# Mutating a minibinder against an SOS mutagenesis and repair protein

An arginine projects from one helix of the Burkholderiales SOS mutagenesis and repair protein, offering a charged tip to pair with and a long stem to lean against. This protein is our target, and the binder has 65 residues arranged in two helices.

Target sequence, possibly a single domain: MSASLTPNSTNSLFALVDVNNFYVSCGRVFQPKLEAMPMVVLSNNDGCAVARSAKVKALGVKMGTPWFQMKDLAKKHGIQAYSSNYTLYGDMSSRVVQVLRNFTPNLEVYSIDESFLQIETVLKQYPDTIELDQQIKQQVKDTTGLPVCVGIGASKTLARLANHLAKKHKQFAGVCDVNAMAKAELYQWID

Starting binder: RRRRSRSRRFLRRALRRFRKKDKRYRRLLKQGQRAGRGNREAADEAEALARDADDDAMDRLFERA

Modelled complex:
């Protein structure tokens, strides 16, 4: 059977799987107490911020800020500082990719924390795209401890849009399919 | 508060702006990956900075203020 012989590929559907705040999340997997704490991850060379939890970003700490400039703020707010562990990050990234490969062979690893899945050929096994996305989130979480958001669109760019919406609005609970949305609803989310 | 014919034109413009920033992010990401080829930590750091800048840009694009 040659399902790829002809223009059915015009019905391509992409899921972007994106690990939420990757470096911070990797550190928290092995120290669950950090889940509620403001956290910054520092470069190994200069001790400058290369990742920030939401609280640290809200306190005004910008990427690249040297740790010595944060010490008063860190004391005041209990900011936890951790050095980068790129061996850990590479290992966790590989584990996420292995989980994703179980869903489909049509996977593109886009960066250390982002992968695109082409899902139109496996979607039949699920009631809808949202159920597929929830399974992806659950399996990644169960296997690696990492939280992900999943966005679906008819192009990679639209999948990225969906992923941003899933990340920014609690109503999506981390999964969003802009291909299934009415245009009027999509307008409301991006207006 | 009308969401009729202006909505379609607004969506098209918003998606064009998003596509433009997405292209910029992809370019920066690949540039960082190439620059760090002999140094895994430098590549990962460049990716983190590109991602943070992209997240900020996307937040502004979709922010209601």
């Amino acid at each position: 059977m040659s399902a790829s012989l002809t223009p059915n590929s015009t019905n391509s559907l992409f899921a972007l799987v994106d690990v939420n705040n990757f470096y911070v999340s990797c550190g928290r997997v092995f120290q669950p107490k950090l889940e509620a704490m403001p956290m910054v991850v520092l470069s190994n060379n200069d001790g400058c911020a290369v990742a920030r939890s939401a609280k640290v970003k809200a306190l005004g700490v910008k990427m690249g800020t040297p740790w010595f400039q944060m010490k008063d703020l860190a004391k005041k707010h209990g900011i936890q500082a951790y050095s980068s562990n790129y061996t850990l990050y590479g290992d966790m990234s590989s584990r996420v990719v292995q989980v994703l490969r179980n869903f489909t062979p049509n996977l593109e690893v886009y960066s250390i924390d982002e992968s695109f899945l082409q899902i139109e050929t496996v979607l039949k096994q699920y009631p809808d795209t949202i159920e597929l996305d929830q399974q992806i989130k659950q399996q990644v979480k169960d296997t690696t401890g990492l939280p992900v958001c999943v966005g679906i669109g008819a192009s990679k760019t639209l999948a990225r849009l969906a992923n941003h919406l899933a990340k920014k609005h609690k109503q999506f609970a981390g999964v969003c399919d802009v291909n299934a949305m009415a245009k009027a609803e999509l307008y409301q989310w991006i207006d | 508060r009308r969401r009729r014919s202006r909505s379609r034109r607004f969506l098209r413009r918003a998606l064009r702006r998003f596509r433009k920033k997405d292209k910029r992010y992809r370019r920066l990401l690949k540039q960082g990956q190439r620059a760090g080829r002999g140094n895994r930590e430098a590549a990962d750091e460049a990716e983190a900075l590109a991602r943070d800048a992209d997240d900020d840009a996307m937040d502004r694009l979709f922010e209601r203020a």

That arginine is the target's R160. All structures and binding outcomes here are computed, not measured. Each trial mutates the incumbent, the best design so far, and is judged against it.

## Trial 1: D22E

How does D22E affect recognition of the target?

Result: Predicted recognition suffers greatly. The binder's D22 hydrogen-bonds to target T157 and forms a salt bridge with R160. Glutamate keeps the charge but adds a carbon, and the variant has no reliable pose. The extra reach may fit poorly in this particular design.

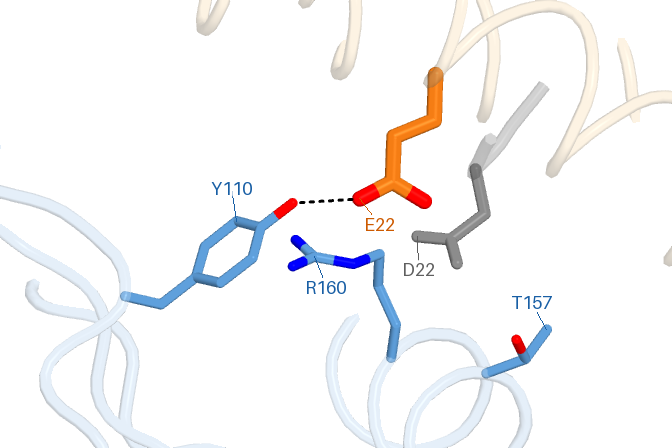
D22E near target Y110, T157 and R160, with the old side chain gray, the new one orange and target residues blue. Only one of the repeated predictions is pictured each time, with dashes for its possible hydrogen bonds; a bond that most other predictions lack is treated as absent in the text.

## Trial 2: R40G

Is binding diminished in the R40G variant?

Result: Yes, predicted binding is sharply diminished. Binder R40 has no lasting target contact, so contacts don't explain why the variant fails to dock convincingly.

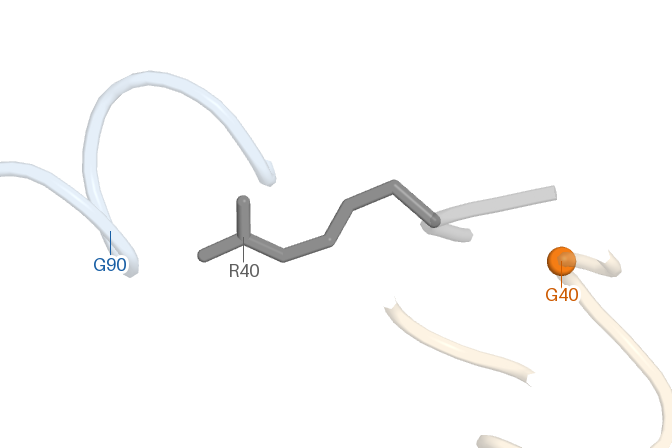
R40G near target G90, with the variant laid onto the earlier pose.

## Trial 3: Y25F/D56L/D59V

Is Y25F/D56L/D59V worse at binding than the incumbent?

Result: Yes, it is predicted to be far worse. The binder gives up the hydroxyl that bonds to target E114 and the carboxylates that pair with target K57 and K168. No dependable pose emerges, and any of these losses could be responsible.

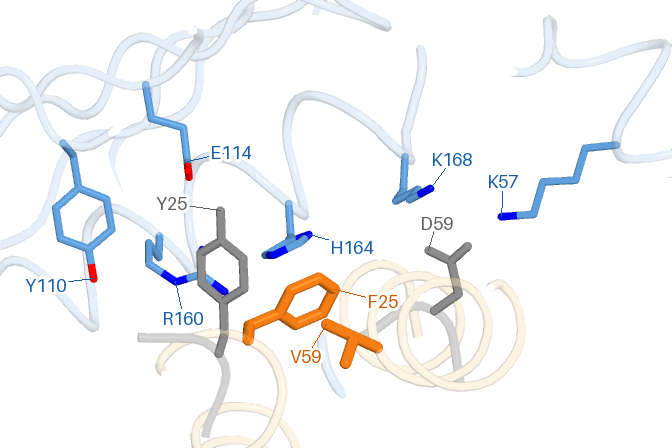
Y25F and D59V laid onto the earlier pose, near target K57, E114 and K168.

## Trial 4: F62M

Consider F62M. Does it raise, lower or preserve binding?

Result: It lowers predicted binding. Binder F62 rests against target L161 and I190, while methionine leaves the placement uncertain. This hydrophobic patch may prefer a broad, rigid ring to a flexible chain.

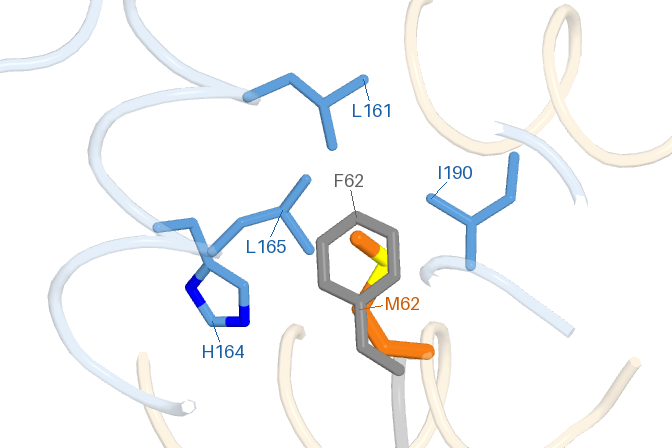
F62M beside target L161, H164, L165 and I190.

## Trial 5: R40G/D54F

Does R40G/D54F push affinity up or down?

Result: Predicted affinity goes up, and both mutations carry forward. Binder position 54 trades a salt bridge with target R160 for packing against it, while position 40 still has no steady partner. Elsewhere, binder E45 gains a hydrogen bond to target S43. Since R40G alone did badly, D54F appears responsible, perhaps because an aromatic face suits arginine's stem and flat tip.

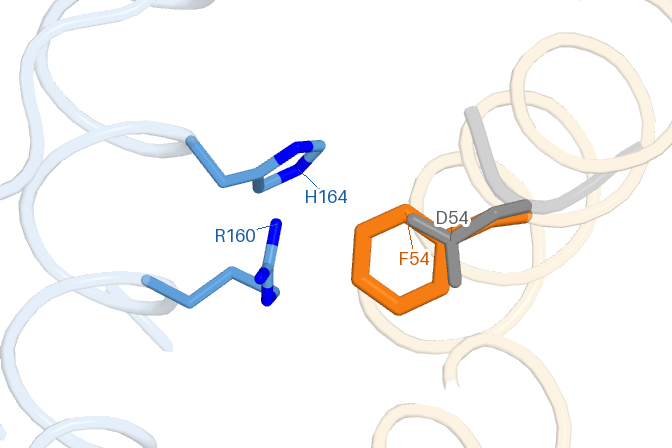
D54F beside target R160 and H164.

## Trial 6: D22E/D44V

Does D22E/D44V hurt or help binding?

Result: It helps in the prediction, giving a new incumbent. Binder D44 touched target Y86; valine nestles against Y23, Y86 and Y89, a cluster of tyrosines that plausibly prefers a nonpolar neighbour. Binder E22 keeps the bonds to target T157 and R160 and adds packing on R160. So D22E, damaging earlier, is acceptable in this company, though neither mutation's share is isolated.

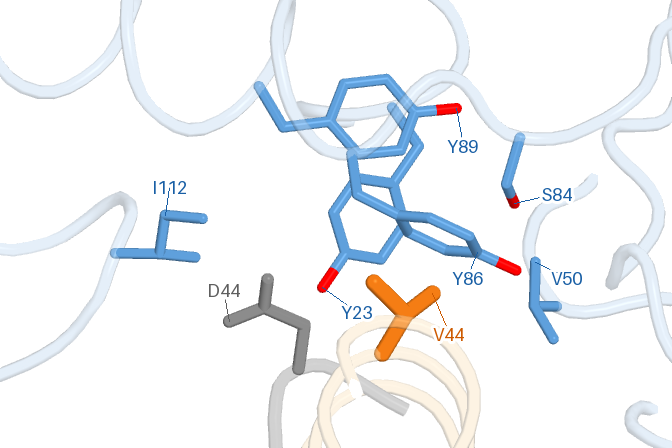
D44V among target Y23, V50, Y86 and Y89.

## Trial 7: E47Q

What does E47Q do to recognition of the target?

Result: Computed recognition improves, and Q47 is kept. Binder E47 only grazed target Y23 and I112. Glutamine settles against I112 and hydrogen-bonds to target D113. The likely advantage is that a neutral amide can donate a hydrogen bond to an acid that glutamate would repel.

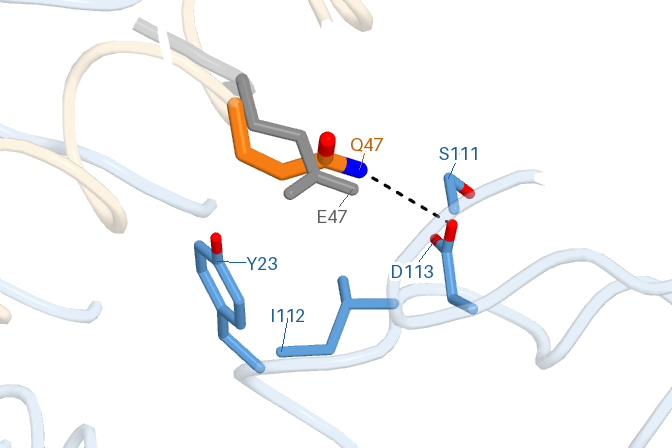
E47Q beside target Y23, I112 and D113.

## Trial 8: F10Y/E41I/R51L

Does F10Y/E41I/R51L diminish binding?

Result: Yes, modelled binding falls steeply. Binder L51 cannot replace arginine's salt bridges to target D18 and D113. Binder I41 loses glutamate's hydrogen bonds to target N44 and S84, and binder Y10 keeps target D191 but leaves I190. The lost polar pairings are plausible causes, but the effects can't be separated.

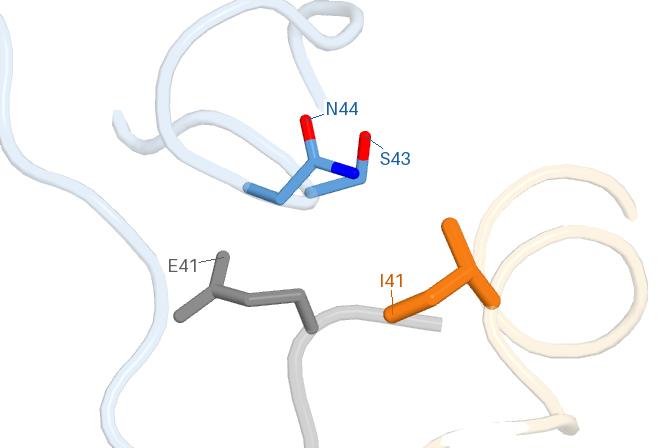
E41I near target S43 and N44, with the old binder laid onto the new pose.

## Trial 9: E41H/D56Q

Does E41H/D56Q bind less well than the incumbent?

Result: No, their predicted binding is comparable, and the incumbent stays. Binder H41 keeps a hydrogen bond to target S84 and swaps those to N44 for one to the S43 backbone, suggesting that another polar residue can serve here. Binder position 56 loses only a faint contact with target K57.

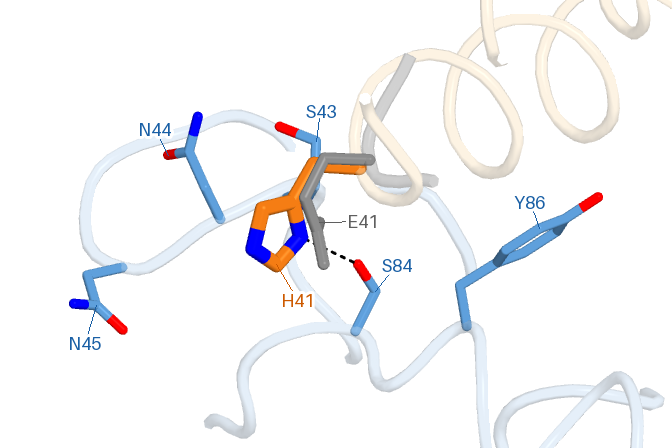
E41H near target S43, N44 and S84.

## Trial 10: Y25V/Q47L

Take Y25V/Q47L. Is binding raised, lowered or preserved?

Result: It is predicted to be lowered. Binder V25 loses tyrosine's packing on target Y110 and its hydrogen bond to E114. Binder L47 touches target Y23 in place of I112 and D113. The whole binder also shifts, which makes blame hard to assign.

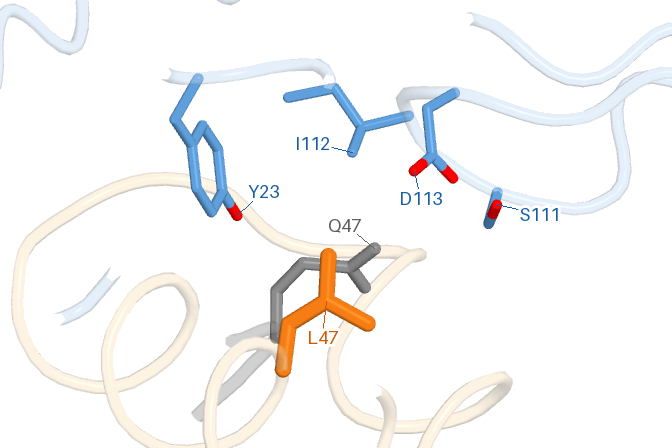
Q47L beside target Y23, I112 and D113.

## Trial 11: Y25E/K30D

Which way does Y25E/K30D move affinity?

Result: Expected affinity goes far down, and the variant finds no trustworthy pose. Binder K30 had no stable contact to lose. Y25E removes the ring lying against target Y110 and would place an acid near target E114, probably an unfavorable pairing, though K30D may contribute too.

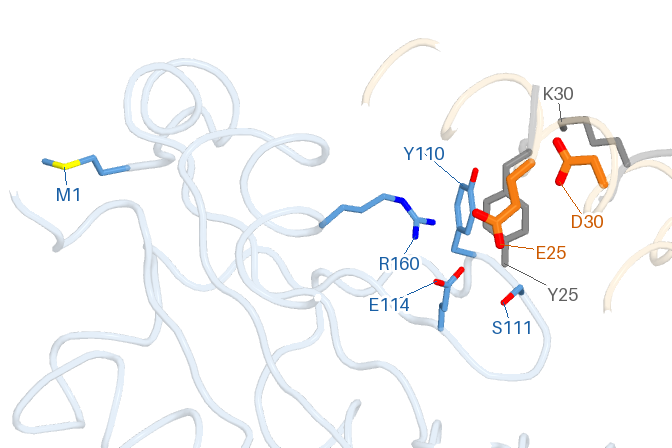
Y25E and K30D, with target Y110, E114 and R160.

## Trial 12: E22T/D52V

Is E22T/D52V a help or a hindrance to binding?

Result: It is predicted to be a large hindrance. Binder T22 scarcely reaches target R160, losing the salt bridge and the hydrogen bond to T157. Binder V52 still touches target M63 but cannot pair with target R52. Both arginines lose an acidic partner, which may account for the drop.

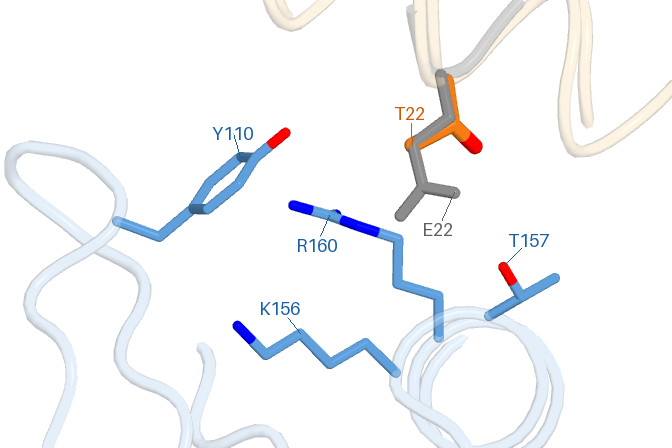
E22T near target Y110, T157 and R160.

## Trial 13: F18I/E22K/K30R

How does recognition respond to F18I/E22K/K30R?

Result: Modelled recognition suffers badly. The binder moves: its positions 18 and 22 abandon target T157 and R160 for W189, while its R30 merely brushes T157. Repulsion between the new lysine and R160 could drive the move, but that mutation isn't tested alone.

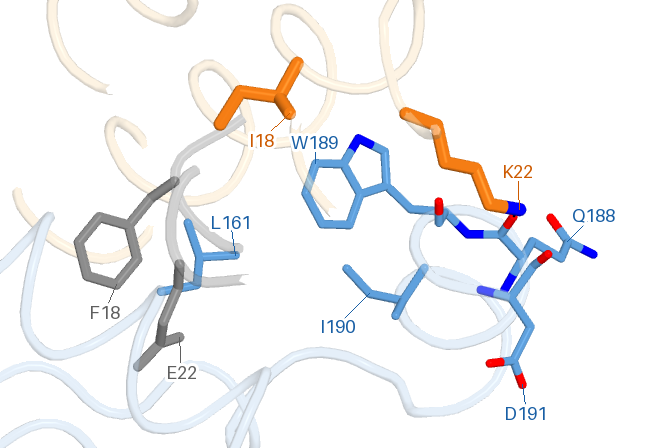
E22K and F18I near target Q188 and W189, with the old binder laid onto the new pose.

## Trial 14: E45G/R51N/D52I

Is binding diminished with E45G/R51N/D52I?

Result: Yes, predicted binding drops heavily, with no well-defined pose. E45G removes a binder acid close to target D46, but glycine can destabilize a helix. The other mutations erase salt bridges to target D18, D113 and R52, perhaps outweighing any relief from repulsion.

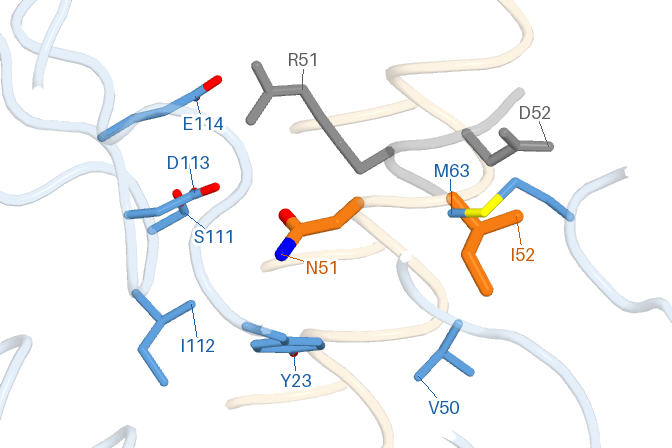
R51N and D52I near target M63, D113 and E114.

## Trial 15: F18L/E41Q/M58L

Is F18L/E41Q/M58L a worse binder than the incumbent?

Result: No, it is predicted to be better, and all three mutations are kept. Binder L18 preserves the packing on target T157 and R160. Binder L58 retains methionine's contact with target H164 and adds R160. Binder Q41 still hydrogen-bonds to target N44, loses S84, and bonds through its backbone to Y86. Extra packing around R160 may help, but no single mutation can claim the gain.

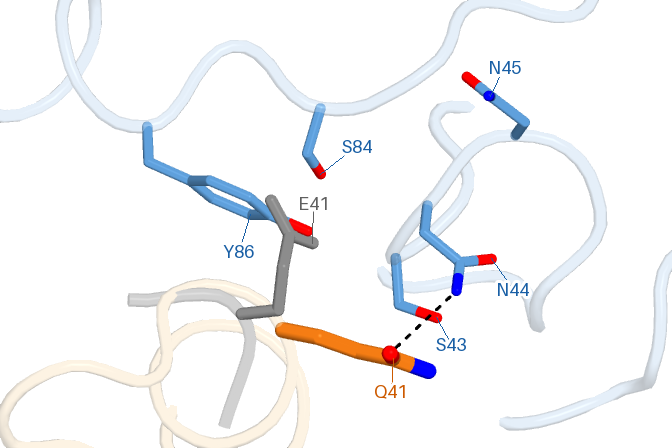
E41Q near target S43, N44, S84 and Y86.

## The design with F18L/D22E/R40G/E41Q/D44V/E47Q/D54F/M58L

The best design overall comes from trial 15. It is predicted to bind far better than the start, with a confidently modelled interface.

Final binder: RRRRSRSRRFLRRALRRLRKKEKRYRRLLKQGQRAGRGNGQAAVEAQALARDAFDDALDRLFERA

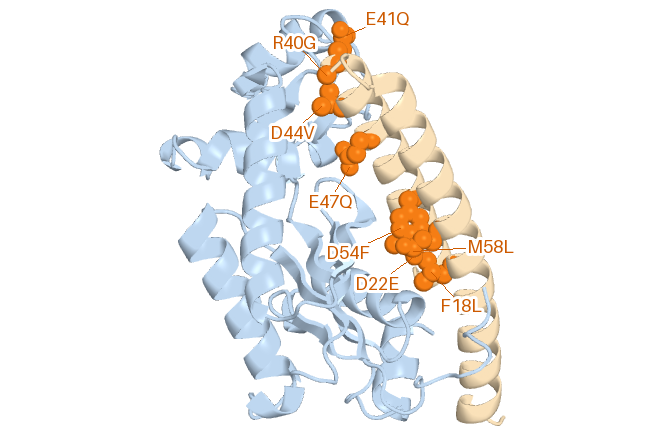
The final complex, with the target pale blue, the binder pale orange and side chains that differ from the start as orange spheres.

## What this target wants from a binder

Around target R160, the predictions favor an acid at binder position 22 and hydrophobic side chains at 18, 54 and 58. Whether aspartate or glutamate suits position 22 seems to depend on the rest of the design.

They also favor a small nonpolar residue at binder position 44 against the target's tyrosine cluster, a neutral amide at 47 near target I112 and D113, and a hydrogen-bonding side chain at 41. Binder F62 is preferred to methionine on the target's L161 and I190 patch.

Designs that lose binder Y25, R51 or D52 all fare worse, though always with other mutations present. The predictions therefore argue for keeping that tyrosine and those salt bridges, and against removing or reversing the negative charge at position 22.